Q: A phenylalanine stands out near the N-terminus of this target, a bacterial DNA-binding prophage protein. How does the starting nanobody meet it?

Target: MGLTKDFRQTVQARAARDPAFRRALFQEAVQTLLQGDIDAGRAAIRDYINATLGFEKLSAALGRPQKSLMRMFGPGGNPTAENLLGVIGVLQVKTGVHLEVRAVADAA

Starting binder: QLQLVESGGGLVQAGGSLRLSCTASGSAGNMGWFRQGPGKEREFVAVISYLGTVTYYVDSVKGRFTISRDNAKNTLYLQMNSLKSEDTAVYYCAAIDPDDTDKSYWGKGTRVTVSS

A model of the two together, with the target as the first chain:
Amino acid sequence: MGLTKDFRQTVQARAARDPAFRRALFQEAVQTLLQGDIDAGRAAIRDYINATLGFEKLSAALGRPQKSLMRMFGPGGNPTAENLLGVIGVLQVKTGVHLEVRAVADAA
Amino acid sequence: QLQLVESGGGLVQAGGSLRLSCTASGSAGNMGWFRQGPGKEREFVAVISYLGTVTYYVDSVKGRFTISRDNAKNTLYLQMNSLKSEDTAVYYCAAIDPDDTDKSYWGKGTRVTVSS
Repeated sequence: MGLTKDFRQTVQARAARDPAFRRALFQEAVQTLLQGDIDAGRAAIRDYINATLGFEKLSAALGRPQKSLMRMFGPGGNPTAENLLGVIGVLQVKTGVHLEVRAVADAA
Repeated sequence: QLQLVESGGGLVQAGGSLRLSCTASGSAGNMGWFRQGPGKEREFVAVISYLGTVTYYVDSVKGRFTISRDNAKNTLYLQMNSLKSEDTAVYYCAAIDPDDTDKSYWGKGTRVTVSS
């Protein structure tokens, strides 16, 4: 007996059967972006893509080269707002997680 | 190439605690712990998101094990409490390459033995 499964495939199988896990990952990533930590937020979106459909399926859904999408969310990536939000839009559809924004006022 | 080195394994009495560490040679995405008991298939133990706030555990360890990470040190942890003999296994660290989504990395493992 040994290690026969790729770790990514194991995480993807979990995400496919656990909508709460998918929601938590996606919400964490987008909230980080909205808080202005763009580098951490992009890395968290990469984490979500890797845990769900993967870059190959994302590339097919967007009609964009896989390497270009990987660079967008990799170290040193600098996507336009249009490209970043476009990817987030497709992720919502393809992963079945739809985000809603609620504004909360500061207490003080 | 991302390298993963586990440490912290050893012999411990049932009911005791151990903390495993896994140091990565660079930044990693999702990280997790797996284990392989004697004569058994490798099984999932826990996973933690890149940002460290989303976790998931196999049912048999919930409430006893805590996964955490420190991205400044590129280090993954597993705090194992209330250890049972069935927790005896080689524990493996796993990570997804942040720059190559088709690659996963595994450590060589650290042995945990829980005596009765």

A: That is target F7, and binder N30, F34, V47, A94, I96, S104 and W106 gather around it. Elsewhere on this mostly helical site, target E28 and D47 accept hydrogen bonds, while target R8 and R46 pair with binder aspartates. Every structure and effect on binding here is computed, not measured.

Q: The starting binder is our incumbent, the design to beat. What does V54→I/T101→S do to it?

A: Computed binding stays about level, so neither swap is kept. Binder I54 touches target F21, A24, L25 and E28 as valine does, and binder S101 preserves the backbone hydrogen bond to target R8. Binder T53 loses its backbone bond to target E28.

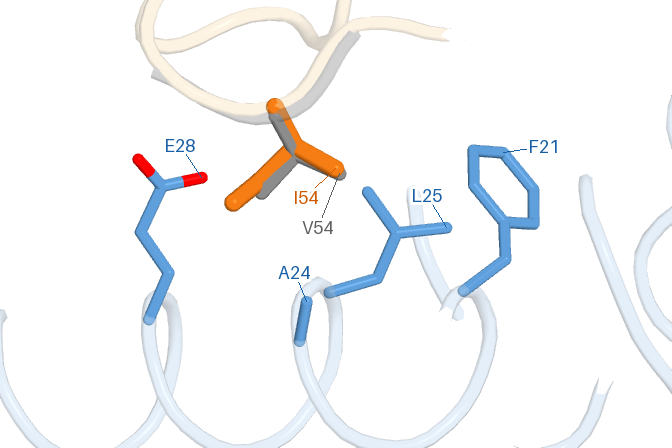
V54→I beside target F21, A24, L25 and E28, with the old side chain gray, the new one orange and target residues blue. Here and below, any dashes link polar atoms that lie close in one sampled model; the discussion ignores those that don't recur across predictions.

Q: And N30→D/T53→S?

A: Predicted binding hardly changes, and the incumbent stays. Binder S53 bonds to target E28 just as threonine does. Binder D30 trades asparagine's hydrogen bonds with target D47 for a close approach of like charges, at little apparent net cost.

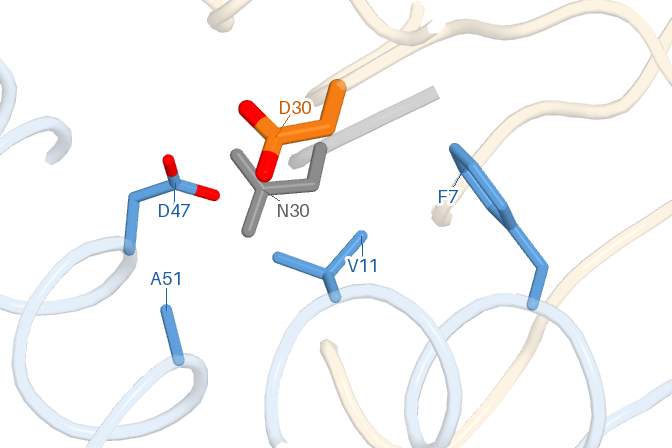
N30→D among target F7, V11, D47 and A51.

Q: How does T53→S/V54→W/S104→W fare?

A: This mutant is predicted to bind more weakly. It has no reliable pose, so its contacts are unknown. Tryptophan may be too bulky where binder V54 meets target F21 and L25, but the swaps cannot be separated.

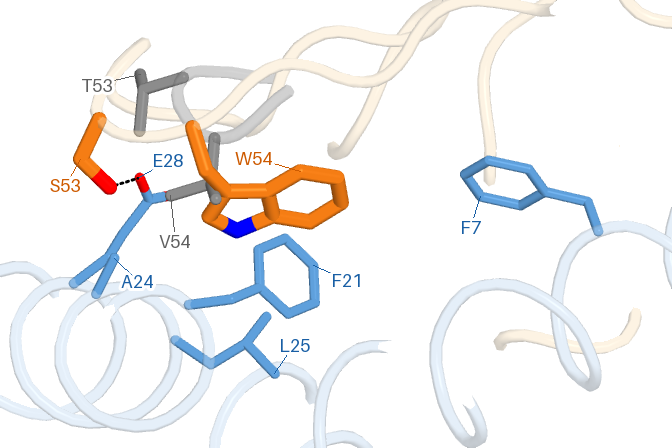
V54→W/T53→S with target F7, F21, A24, L25 and E28.

Q: What about S49→R/D99→S/D102→N?

A: Computed binding goes down, and the mutant's placement is uncertain. In the incumbent, binder S49 hydrogen-bonds to target E28, while binder D99 and D102 form salt bridges with target R46 and R8, respectively. Removing those charges or crowding in an arginine could be responsible.

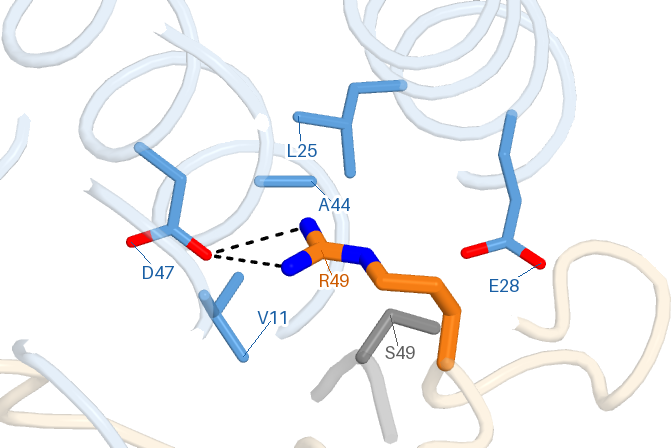
S49→R near target V11, L25, E28, A44 and D47.

Q: What happens with S104→P alone?

A: It brings a predicted loss, with no dependable structure. Binder S104 touches target F7 and hydrogen-bonds to target D6 and the R8 backbone. Proline lacks the hydroxyl, but its constraint on the binder's backbone may matter more.

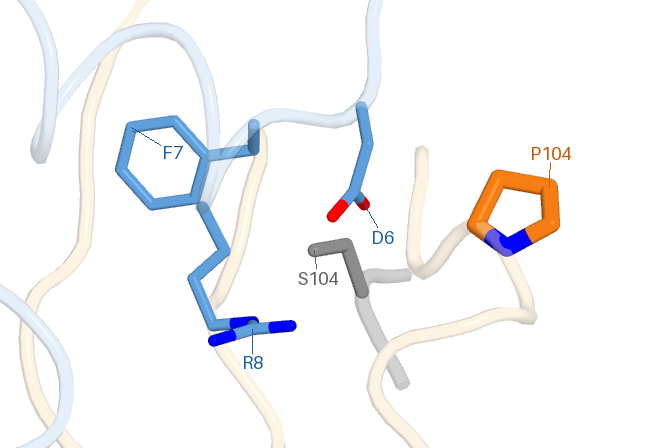
S104→P laid onto the incumbent's pose, beside target D6, F7 and R8.

Q: And N30→E/Y50→D/S104→K?

A: Computed binding goes down sharply, and no clear pose emerges. Binder N30 and Y50 both contact target D47 in the incumbent, so making both acidic plausibly repels that aspartate. The lysine may contribute too.

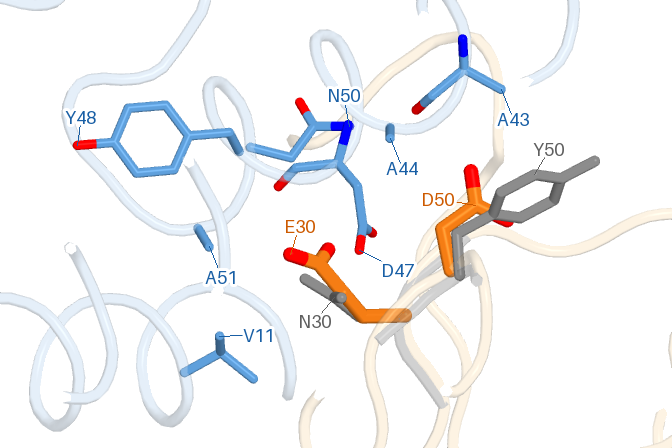
Y50→D/N30→E overlaid on the incumbent's pose, near target A43, A44 and D47.

Q: What comes of L51→I/T53→V/V54→L?

A: A large predicted loss, without a trustworthy pose. Valine lacks the hydroxyl that binder T53 offers target E28, which is one possible cause. The other swaps reshape side chains that rest on the target, binder L51 against target T32 and A44, and binder V54 against target F21 and L25.

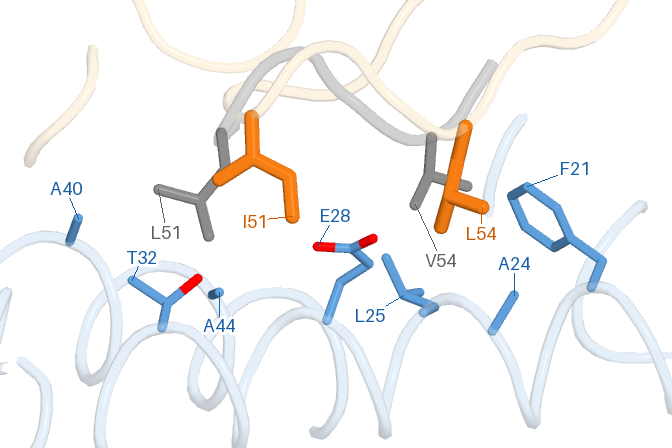
V54→L/L51→I with target F21, L25, E28, T32 and A44.

Q: How about V54→Y by itself?

A: The mutant is predicted to bind more weakly. Its contacts are unresolved, but this lone swap suggests that the patch around target F21, A24 and L25 has little room for an aromatic ring, consistent with the earlier tryptophan.

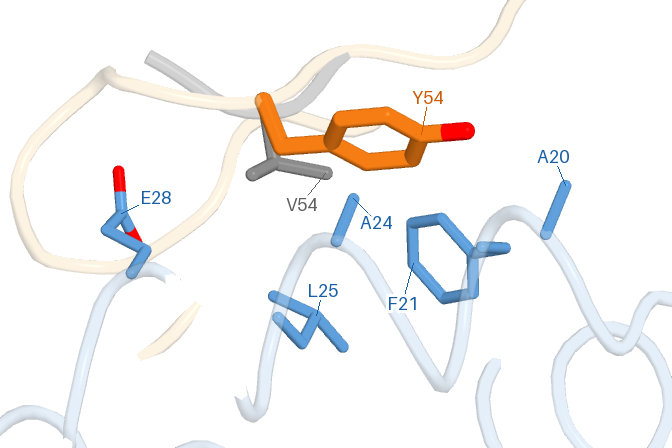
V54→Y placed on the incumbent's pose, against target A20, F21, A24, L25 and E28.

Q: What does L51→H/S104→W give?

A: Much weaker predicted binding, with no settled arrangement. Histidine puts a polar ring where binder L51 lies against target E28, T32 and A44, and tryptophan replaces a small serine beside target F7. Either could fit poorly.

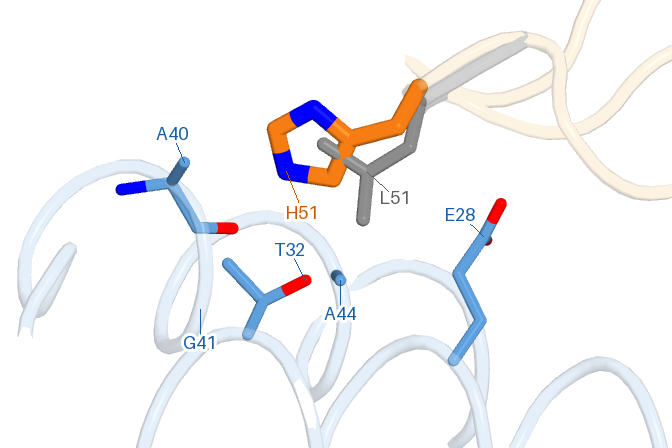
L51→H laid onto the incumbent's pose, near target E28, T32, A40, G41 and A44.

Q: And N30→D/Y50→K?

A: Computed binding goes down, and the pose is in doubt. Since N30→D is tolerated in an earlier mutant, suspicion falls on losing the ring of binder Y50, which rests on target A43 and D47. A positive charge near that aspartate is apparently not enough.

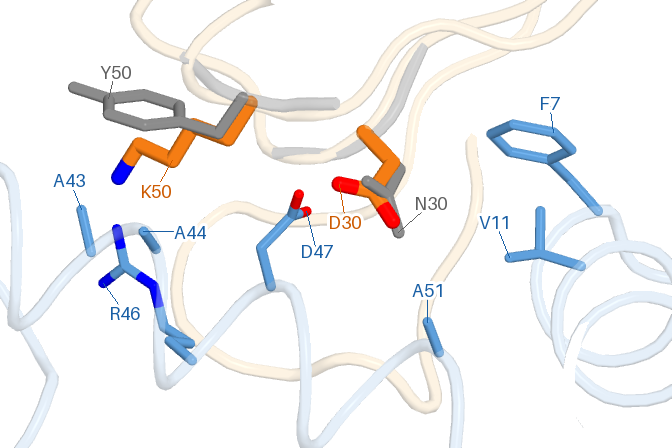
Y50→K/N30→D overlaid on the incumbent's pose, with target F7, A43, R46 and D47.

Q: What about G29→Y/T101→S/S104→L?

A: This mutant is predicted to bind more tightly and becomes the incumbent. Where glycine only grazes target D47, binder Y29 covers target A40, A43 and A44 and hydrogen-bonds to D47 and the A44 backbone. Those small alanines plausibly leave a shelf for a ring. Binder S101 keeps the backbone bond to target R8 and adds a hydrogen bond to target R46. Binder L104 gives up serine's hydrogen bonds but lies against target D6 and F7.

The pose also shifts: binder N30 stops bonding to target D47, and the backbone of binder Y50 now bonds to target E28. No single swap can take the credit.

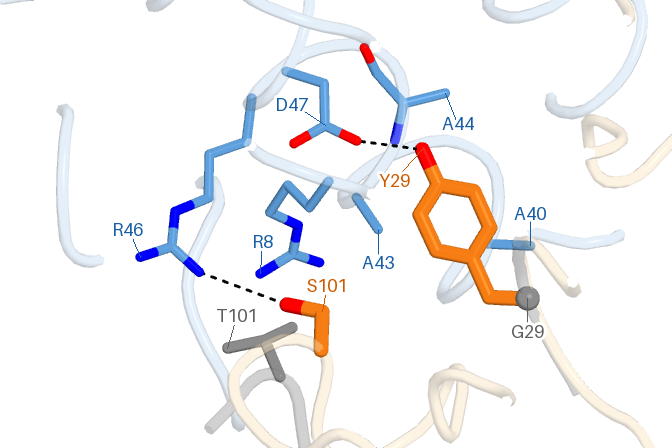
T101→S/G29→Y with the old binder laid onto the new pose, among target R8, A40, A43, A44, R46 and D47.

Q: How does N30→D/D99→T compare with this incumbent?

A: It is a predicted loss. In the shifted pose binder D99 sits near target D39, and threonine removes that pairing of like charges. However, binder D30 creates another with target D47, and binder F44 and A94 lose touch with target F7. These costs may outweigh the relief, although D30 is tolerated in the earlier pose.

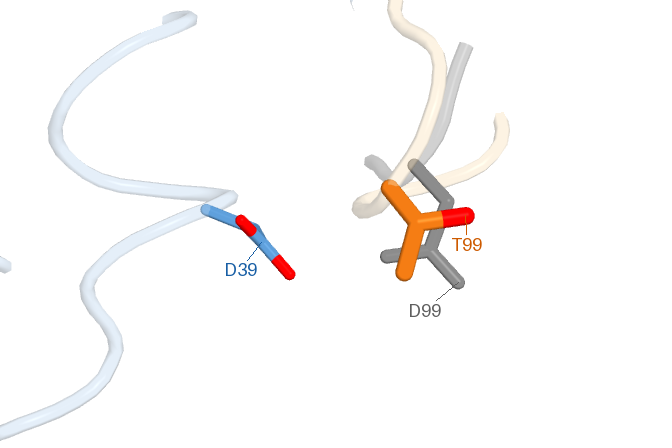
D99→T beside target D39.

Q: And N30→F?

A: Computed binding goes down steeply. Binder N30 touches target F7, whereas the phenylalanine reaches target V11, L25, D47 and A51. The pose moves, and binder Y29 loses its hold on target A40 and A44, so the new packing seems to displace something more valuable.

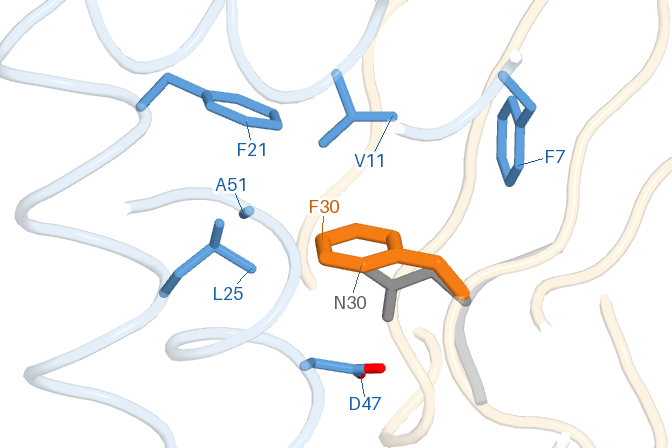
N30→F with the old binder laid onto the new pose, among target F7, V11, F21, L25, D47 and A51.

Q: What does L51→V/V54→I/Y56→K do?

A: The mutant is predicted to bind far more weakly and cannot be placed with confidence. In the incumbent, binder L51 spans target E28, Q31, T32 and Q35, and binder Y56 leans on target T10, R14 and F21. Valine may fall short, and lysine may be repelled by R14. V54→I, tolerated earlier, is less suspect.

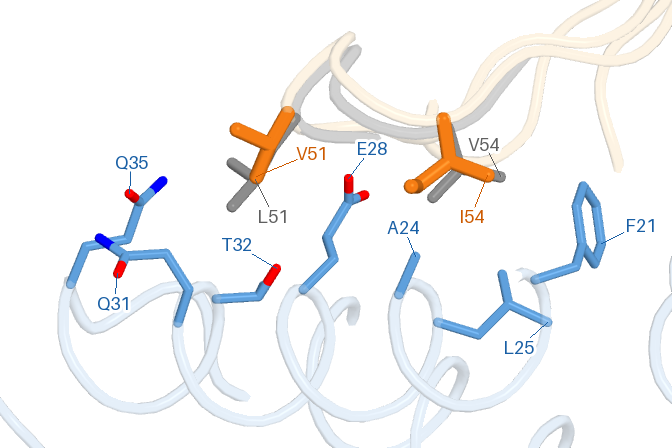
L51→V/V54→I placed on the incumbent's pose, near target F21, L25, E28, Q31, T32 and Q35.

Q: How about D99→K?

A: Computed binding goes up, and the swap joins the incumbent. Binder D99 faces a like charge in target D39, whereas lysine packs against that residue and forms a salt bridge. Charge matching is the likeliest explanation, though contacts also rearrange elsewhere, with binder F34 and W106 reaching target L3.

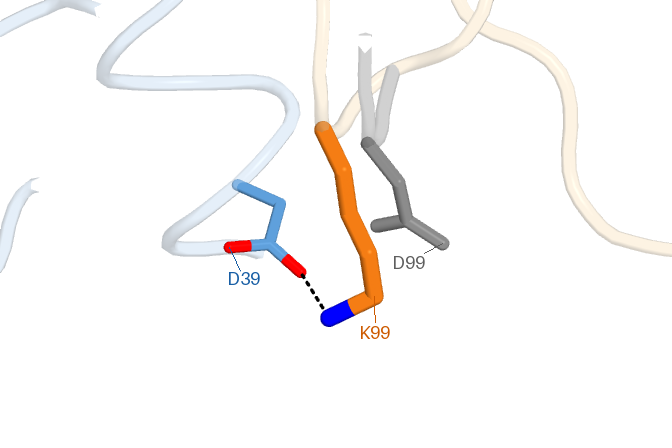
D99→K beside target D39.

Q: And I96→L?

A: Predicted binding is essentially unchanged, so isoleucine stays. Binder I96 has no consistent target contact in this pose. Leucine reaches target F7, but the added contact brings no evident benefit.

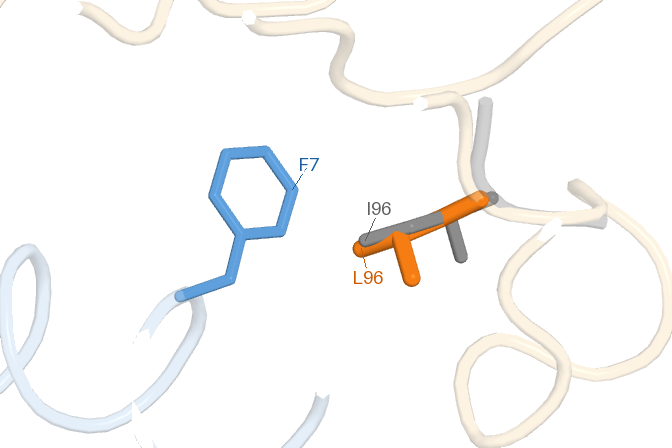
I96→L next to target F7.

Q: What comes of T53→S/V54→I?

A: A predicted gain, and both swaps are kept. Binder S53 preserves the backbone and side-chain hydrogen bonds to target E28. Binder I54 adds target A24 to valine's contacts with F21 and L25, while binder Y29 loses a bond to the backbone of target A43. Each swap appears earlier in a mutant with level computed binding, so the benefit may depend on their pairing or on the shifted pose. The contacts do not settle which.

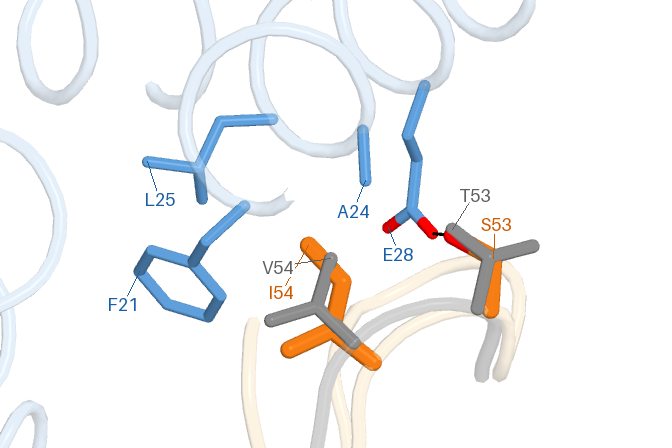
V54→I/T53→S with target F21, A24, L25 and E28.

Q: Which design comes out best overall?

A: The one carrying G29→Y/T53→S/V54→I/D99→K/T101→S/S104→L. It is predicted to bind far more tightly than the start, and its interface is modelled with confidence.

Final binder: QLQLVESGGGLVQAGGSLRLSCTASGSAYNMGWFRQGPGKEREFVAVISYLGSITYYVDSVKGRFTISRDNAKNTLYLQMNSLKSEDTAVYYCAAIDPKDSDKLYWGKGTRVTVSS

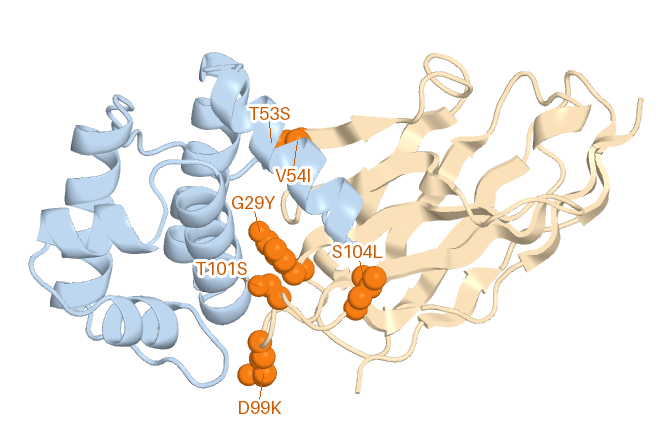
The whole final complex, with the target pale blue, the binder pale orange and side chains that differ from the start as orange spheres.

Q: So what does this target want from a binder?

A: The predictions favor surrounding target E28 with hydrogen bonds, from small hydroxyl side chains at binder 49 and 53 and from the backbone at 50, 51 and 53. Around these they favor fitted packing: binder Y29 over target A40, A43 and A44, binder Y50 and L51 by target T32, a compact branched side chain at binder 54 against target F21, A24 and L25, and binder Y56 by target R14. Binder F44 and V47 cover target F7, and binder F34 and L104 meet target L3.

The favored charges follow their local partners, with lysine at binder 99 for target D39 and aspartate at binder 102 for target R8 and R46, supported by binder S101.

The predictions argue against aromatic rings at binder 54, phenylalanine at 30 and proline at 104. They also discourage replacing binder Y50, L51 or Y56, removing the hydroxyl at binder 53, and clustering acids near target D47, though those warnings rest on mutants with several swaps at once.